Side-Chain Variants of a Minibinder Against Veg Protein

The target is the Veg protein of Clostridia, or possibly one domain of it.

Target sequence: MRTVNQDIKGTIDKVKEIKGQSFIIRVNRGRNRIETFEGVVESTYPAIFTVRAAGGELNSFSYNDILSKNILFYRKRK

Starting binder sequence: PEEEENLAELRRMLQSPEKTKIFANMVRNKYGGTKNPKDVTLKEFKDAIIEAFFGGAELDTSSVRKNFEKSYKRVKKLLNQ

The two are predicted to dock like this:
């Protein structure tokens, strides 16, 4: 059985590594509500992080959203 | 050092009305499974924000009390939508 704290810490580190970089972001809001947008991780905090969409809207997500794959990051072409 | 920098950042965010949705999400993350976020008290709001910013560390936040009160009112208005 893996521990949530170790999974969370690894996820926090990965999010910090991509901070400031532009990604295509896919968000599953549940009930087949899928949203895709271009955005940048702007700030990271112990329990949540923020993402700025290219249109200017600021969103927040938990690191659990990454662990559950409700938010996915895709690299853009070079 | 790190706590002082995080407290300064928290102060700036609490002073920014554009961050209201961020704080609402922090409240939902902490309480959404046990109560209607609309019913969150000021104390519970503060607890959710401290957990999000500091992971539950004990901090003296008396210097940002009024900022918390203002931000709380904005969040409550948003949650009552």
């Amino acid at each position: 059985m893996r521990t949530v704290n170790q999974d969370i810490k690894g996820t926090i580190d990965k999010v910090k590594e991509i901070k400031g970089q532009s990604f295509i972001i896919r968000v599953n809001r549940g009930r087949n509500r899928i949203e895709t947008f271009e955005g940048v991780v702007e700030s990271t905090y112990p329990a949540i992080f923020t993402v700025r969409a290219a249109g200017g809207e600021l969103n927040s997500f938990s690191y659990n959203d990454i662990l559950s794959k409700n938010i996915l990051f895709y690299r853009k072409r070079k | 050092p790190e706590e002082e920098e995080n407290l300064a950042e928290l102060r700036r965010m609490l002073q920014s009305p554009e961050k209201t949705k961020i704080f609402a999400n922090m409240v939902r993350n902490k309480y959404g499974g046990t109560k209607n976020p609309k019913d969150v008290t000021l104390k519970e709001f503060k607890d959710a924000i401290i957990e999000a910013f500091f992971g539950g560390a004990e901090l003296d936040t008396s210097s940002v009390r009024k900022n918390f009160e203002k931000s709380y009112k904005r969040v409550k208005k948003l949650l009552n939508q």

All structures and binding effects described here are inferred by computation rather than observed.

Trial 1 makes Glu9Trp in helix 1 of the binder. According to the predictions, the mutation appears to compromise binding. It trades a charged side chain for a large aromatic one, but neither design can be placed reliably on the target, so no contact explains the decline. The starting design remains the incumbent, the best design so far and the one on which the next mutation is made.

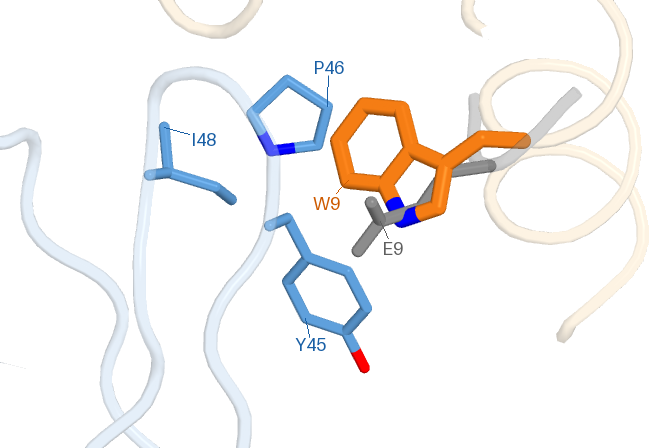
Glu9Trp near target Tyr45, Pro46 and Ile48, with the old binder laid onto the new pose, the old side chain in gray, the new in orange and target residues in blue. Each close-up shows one of several predicted models, with close polar atoms joined by dashes; the text follows the consensus of the predictions, so the two can differ.

Trial 2 makes Met13Trp, one turn along helix 1. Predicted binding after the mutation is, tentatively, about the same. The binding mode is as uncertain with the rigid indole as with the flexible methionine, and the incumbent stands.

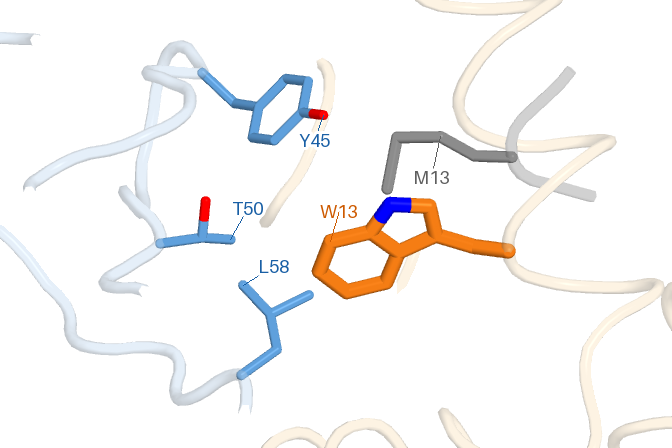
Met13Trp beside target Tyr45, Thr50 and Leu58.

Trial 3 makes Met26Phe in helix 2. Its predicted affinity is improved over the incumbent. The binder now takes a well-defined position, with Phe26 resting against target Ile48. Covering this nonpolar strand residue with a ring plausibly helps to seat the helix. The variant becomes the incumbent.

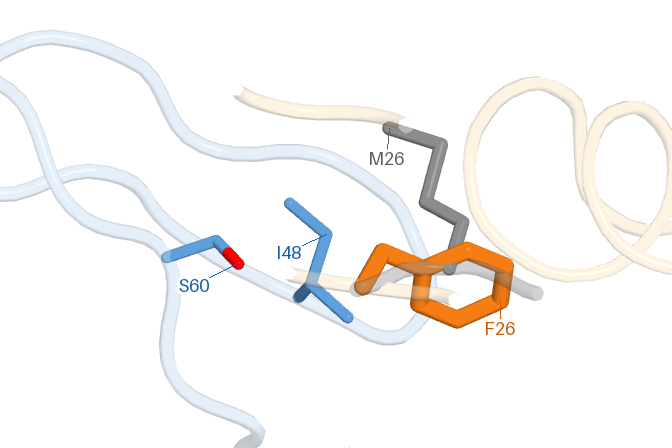
Met26Phe beside target Ile48 and Ser60.

Trial 4 makes Glu18Asp+Ile22Val+Phe53His. As a result, much predicted affinity is lost. In helix 2 of the incumbent, Glu18 forms a salt bridge with target Arg52 and leans on target Leu58, although it lies near the like charge of target Glu42. Binder Ile22 covers target Thr50, Leu58, Asn59 and Ser60, while Phe53 in helix 3 meets target Tyr45 and Ile48. With two side chains shortened and the third made more polar, the variant has no dependable placement, and the blame cannot be apportioned.

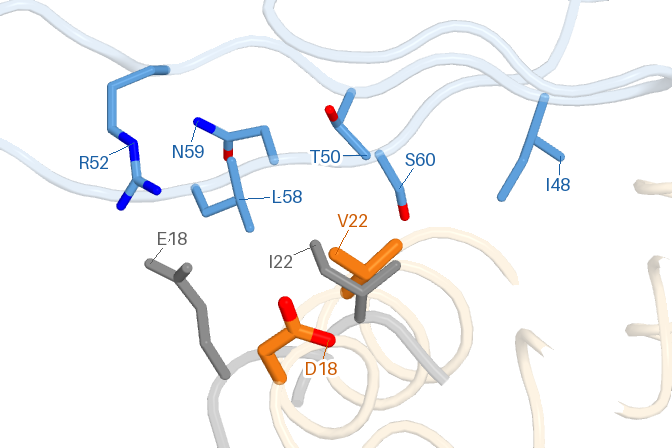
Ile22Val and Glu18Asp with target Ile48, Thr50, Arg52, Leu58, Asn59 and Ser60.

Trial 5 makes Glu18Ser+Ile22Thr+Phe54Tyr. In the calculations, the set appears to compromise binding severely. Serine lacks the charge that paired with target Arg52, threonine brings a hydroxyl where isoleucine met target Leu58, and tyrosine adds another to a helix 3 ring that only grazed target Pro46. The first two changes look the more costly, but no clear complex emerges to support that inference. The incumbent is kept.

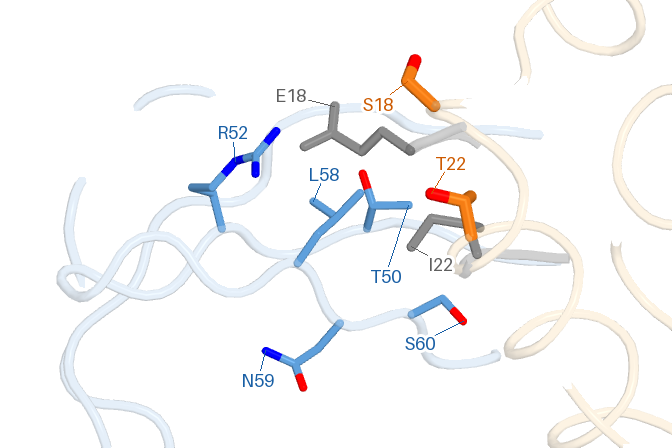
Ile22Thr and Glu18Ser with target Thr50, Arg52, Leu58, Asn59 and Ser60.

Trial 6 makes Asn29Arg+Phe53Met. Predicted binding after these mutations is, tentatively, reduced. Asn29, in helix 2, only brushed target Ser60 and becomes long and positively charged, while the ring that lay against target Tyr45 and Ile48 becomes a flexible chain. The variant's position is uncertain, so neither mutation can be singled out, and the pair is dropped.

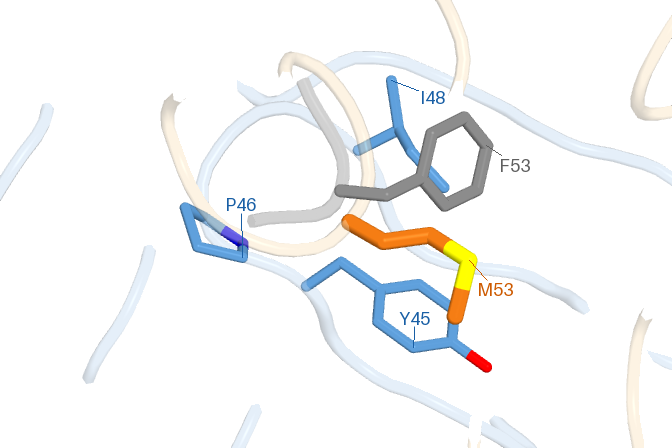
Phe53Met beside target Tyr45, Pro46 and Ile48.

Trial 7 makes Met13Ile+Glu18Tyr+Ala52Gln. Its computed affinity is greatly diminished versus the incumbent. Beforehand, Met13 touches target Tyr45, Glu18 pairs with target Arg52, and Ala52 in helix 3 shares a backbone hydrogen bond with target loop residue Ala47. Afterward, no reliable arrangement is found. Tyrosine cannot supply the salt bridge, and glutamine, although it has the same backbone groups, may be too bulky for so close an approach. The set is discarded.

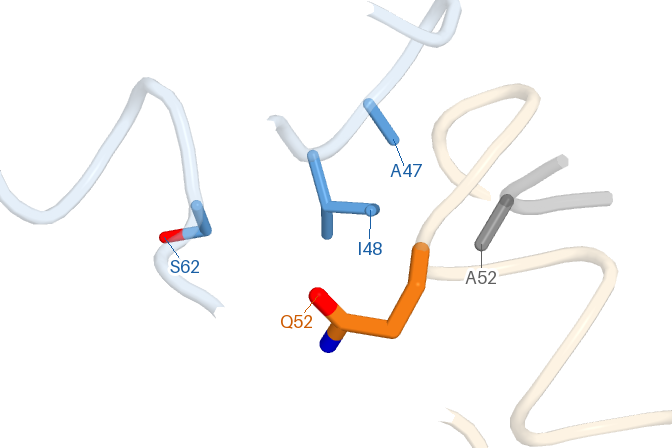
Ala52Gln beside target Ala47, Ile48 and Ser62.

Trial 8 makes Ile22Val alone. As a result, predicted affinity is neither clearly gained nor lost. Valine, one carbon smaller, keeps the contacts with target Thr50 and Leu58 and gives up those with target Asn59 and Ser60. A compact, branched, nonpolar side chain seems sufficient here, which suggests that the loss in trial 4 involves the other mutations. The incumbent retains Ile22.

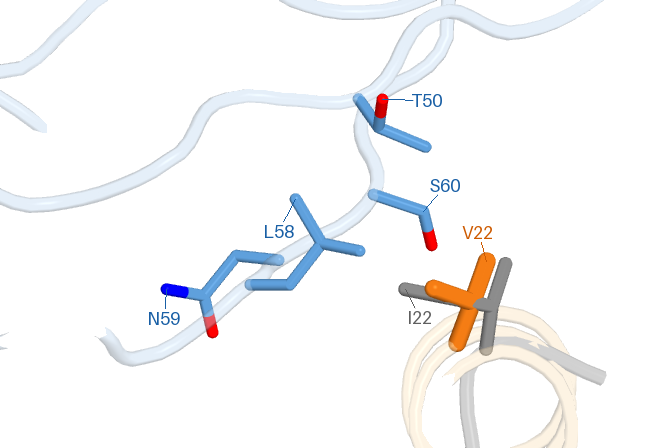
Ile22Val beside target Thr50, Leu58, Asn59 and Ser60.

Trial 9 makes Ile22Thr+Phe53Ile. According to the predictions, the pair appears to weaken binding greatly, and the binder has no settled position. Threonine is about the size of the tolerated valine, so any harm it does near target Thr50 and Leu58 probably comes from polarity. Isoleucine may also fit poorly where Phe53 met target Tyr45 and Ile48. Neither mutation is kept.

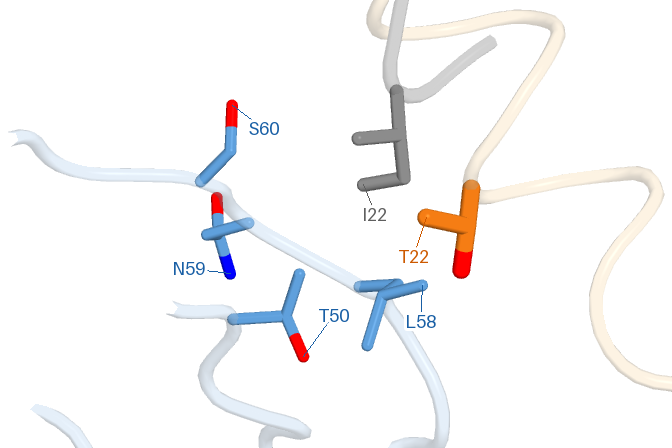
Ile22Thr beside target Thr50, Leu58, Asn59 and Ser60.

Trial 10 makes Glu18Asp+Phe53His. Modelled binding after these mutations is, tentatively, much reduced. This is trial 4 with Ile22 left intact, and the pair suffices to leave the complex undefined. Aspartate offers less aliphatic chain to target Leu58, and histidine is a more polar partner for target Tyr45 and Ile48. Either or both may be responsible, and the incumbent stands.

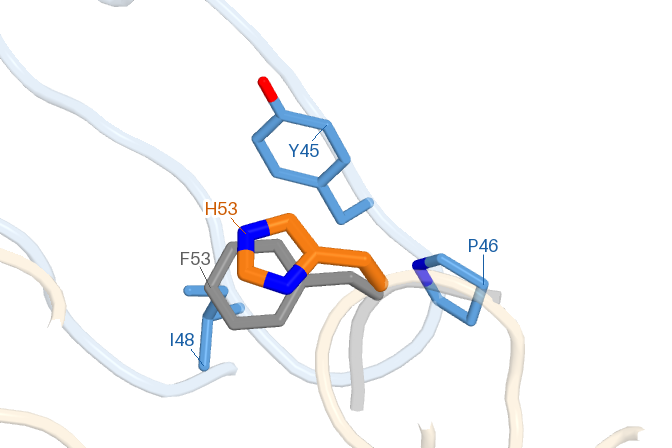
Phe53His beside target Tyr45, Pro46 and Ile48.

Trial 11 makes Asn25His+Phe26Val+Phe53Met. Its predicted affinity is greatly improved over the incumbent. In helix 2, Asn25 was hydrogen bonded to the side chain and backbone of target Ser60. His25 gives up the backbone bond but keeps the other, and lays its ring against target Ser60 and Phe61. Val26 only skims target Ile48, and Met53 holds target Tyr45 while releasing Ile48.

Elsewhere, binder Lys21 gains a salt bridge with target Glu57 and a hydrogen bond to the backbone of target Leu58. Binder Glu18 is no longer close to target Glu42, and Ile22 leaves target Asn59. The smaller side chains at 26 and 53 may let helix 2 settle more favorably along the target strand, but the credit belongs to the set. This variant becomes the incumbent.

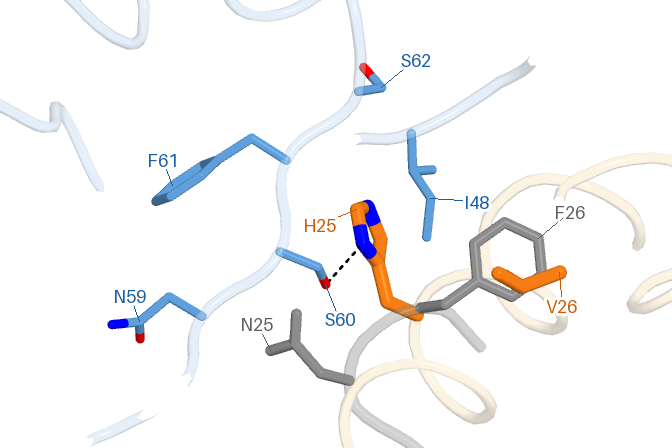
Asn25His and Phe26Val with target Ile48, Asn59, Ser60, Phe61 and Ser62.

Trial 12 makes Ile22His. As a result, predicted affinity falls steeply. Ile22 sat against target Thr50, Leu58 and Ser60, whereas the histidine variant cannot be placed with confidence. A wider, polar ring probably fits badly in a space that accepts isoleucine or valine. The mutation is rejected.

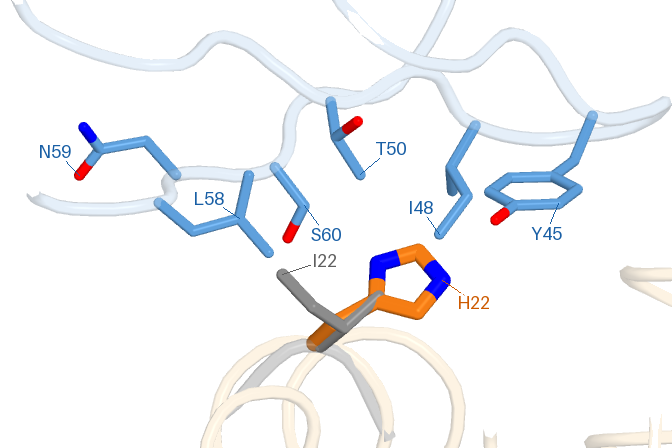
Ile22His, with the variant laid onto the earlier design's pose, among target Tyr45, Ile48, Thr50, Leu58, Asn59 and Ser60.

Trial 13 makes Lys19Glu+Asn29Asp+Phe54Gln. In the calculations, the set appears to compromise binding badly. Lys19, in helix 2, lightly touched target Tyr45 and Leu58, and Asn29 lightly touched target Ile48 and Ser62. Their acidic replacements make no lasting contact, while Gln54 still grazes target Pro46. Such small contact changes do not explain so large a loss, although the shift toward negative charge might contribute. The incumbent is kept.

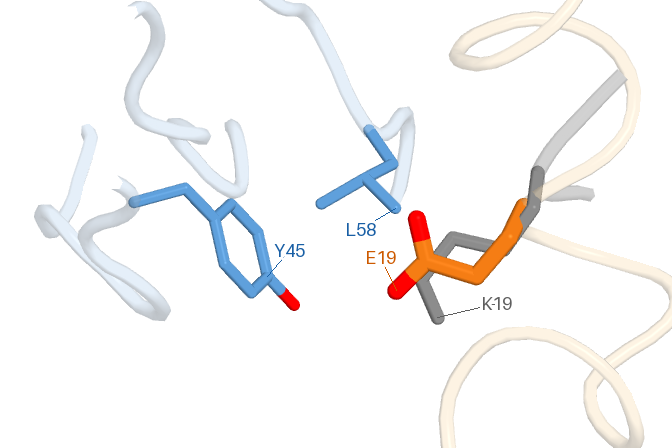
Lys19Glu beside target Tyr45 and Leu58.

Trial 14 makes Met13Leu+Ile22Val. Predicted binding after these mutations is, tentatively, improved. Leu13 rests on target Tyr45 as methionine did, and Val22 keeps target Thr50 and Ser60 while losing Leu58. Binder Glu9 also gains a hydrogen bond to target Tyr45, so helix 1 may now fit that ring better. The neutral result in trial 8 points toward leucine, but it came from a different incumbent and does not settle the credit. Both mutations pass into the new incumbent.

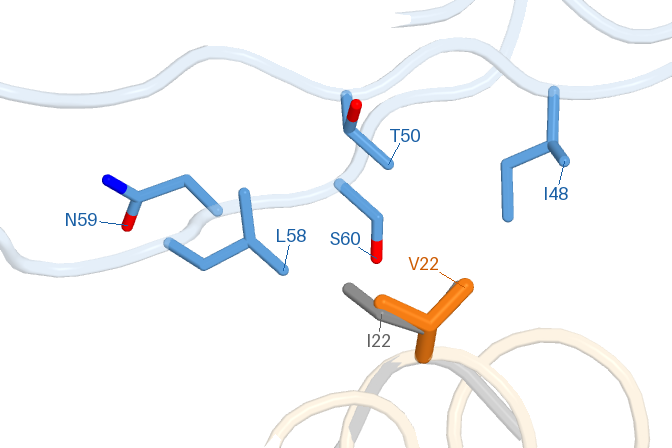
Ile22Val with target Ile48, Thr50, Leu58, Asn59 and Ser60.

Trial 15 makes Glu18Asp alone. Its computed affinity is far below the incumbent's. Glu18 paired with target Arg52 and lay against target Leu58. The variant binds in a different pose, with Asp18 touching and hydrogen bonding to target Asn64. Since the charge is unchanged, the longer glutamate probably matters because it can combine the salt bridge with nonpolar contact. Glu18 stays.

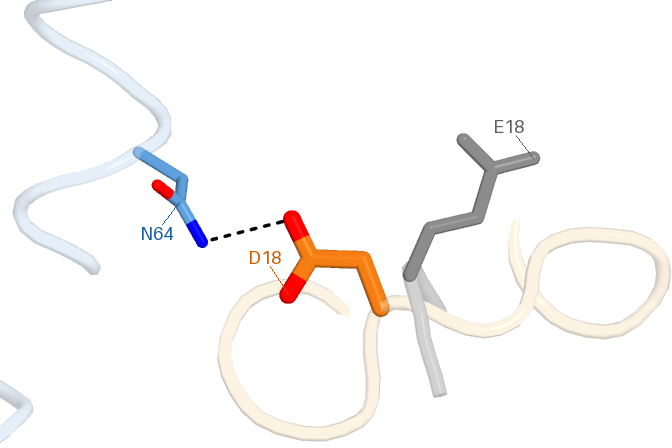
Glu18Asp beside target Asn64, with the old binder laid onto the new pose.

Trial 16 makes Lys19Arg. As a result, predicted affinity is neither gained nor lost to any clear degree. Both side chains lie against target Leu58, but arginine also brings its positive charge near target Arg52. The preserved contact seems adequate, and any repulsion appears small or offset. The incumbent keeps Lys19.

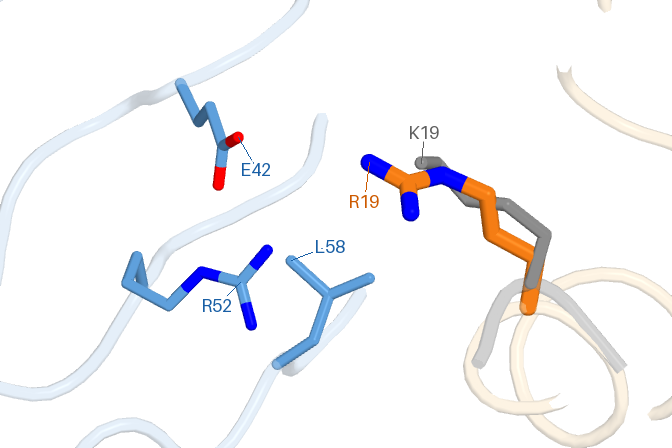
Lys19Arg beside target Glu42, Arg52 and Leu58.

Trial 17 makes Glu18Asp+His25Gln. According to the predictions, the pair appears to compromise binding severely. Asp18 retains the salt bridge with target Arg52 this time, but again lacks the contact with target Leu58. Gln25 hydrogen bonds to target Asn59 and to the side chain and backbone of target Ser60, yet loses the ring's packing against target Ile48, Ser60 and Phe61.

Nearby, binder Lys21 trades its hydrogen bond to target Leu58 for one to target Asn59, and Val22 gains contact with that leucine. Binder Glu9 loses its bond to target Tyr45, and Val26 no longer rests on target Ile48. The new hydrogen bonds apparently do not repay what is lost, although Glu18Asp is so damaging alone that the effect of glutamine remains uncertain. The incumbent stands.

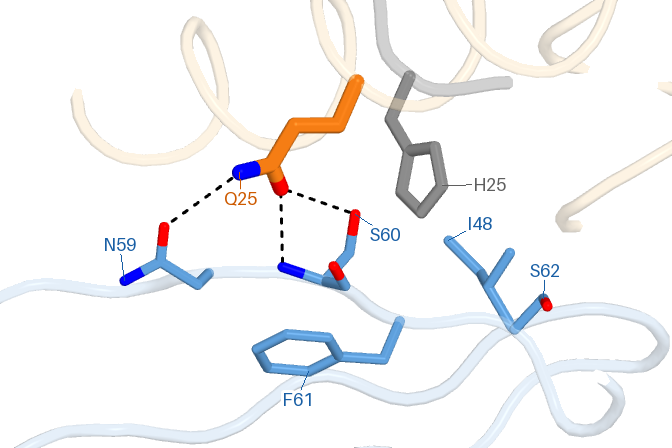
His25Gln with target Ile48, Asn59, Ser60, Phe61 and Ser62.

The best design overall is therefore that of trial 14, which differs from the start by Met13Leu+Ile22Val+Asn25His+Met26Val+Phe53Met. It is predicted to bind far better than the starting design, and its interface is modelled with confidence.

Final binder sequence: PEEEENLAELRRLLQSPEKTKVFAHVVRNKYGGTKNPKDVTLKEFKDAIIEAMFGGAELDTSSVRKNFEKSYKRVKKLLNQ

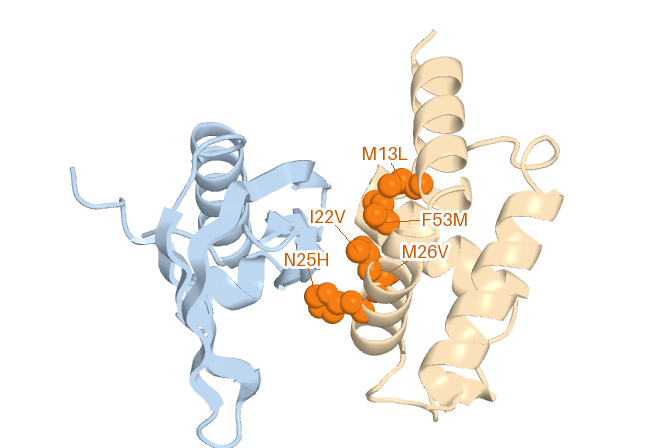
The whole final complex, with the target in pale blue, the binder in pale orange and the side chains that differ from the start as orange spheres.

Against this target, the predictions favor a binder that lays helix 2 along the strand running from target Glu57 to Ser62. Binder position 18 calls for glutamate, which reaches both target Arg52 and Leu58. Lysine at 21 pairs with target Glu57 and bonds to the strand's backbone, while lysine or arginine at 19 covers target Leu58. Position 22 suits valine or isoleucine against target Thr50. Histidine at 25 combines a hydrogen bond to target Ser60 with packing against target Ile48 and Phe61, and is favored together with valine at 26, on target Ile48, and methionine at 53. Helices 1 and 3 engage target Tyr45 through nonpolar Leu13 and Met53 and a hydrogen bond from Glu9, while the small Ala52 pairs its backbone with that of target Ala47.

The predictions disfavor aspartate at binder position 18, histidine at 22 and, in the starting design, tryptophan at 9. With less certainty, because they occur only in combinations, they also argue against serine or tyrosine at 18, threonine at 22, histidine or isoleucine at 53, and acidic side chains at 19 and 29.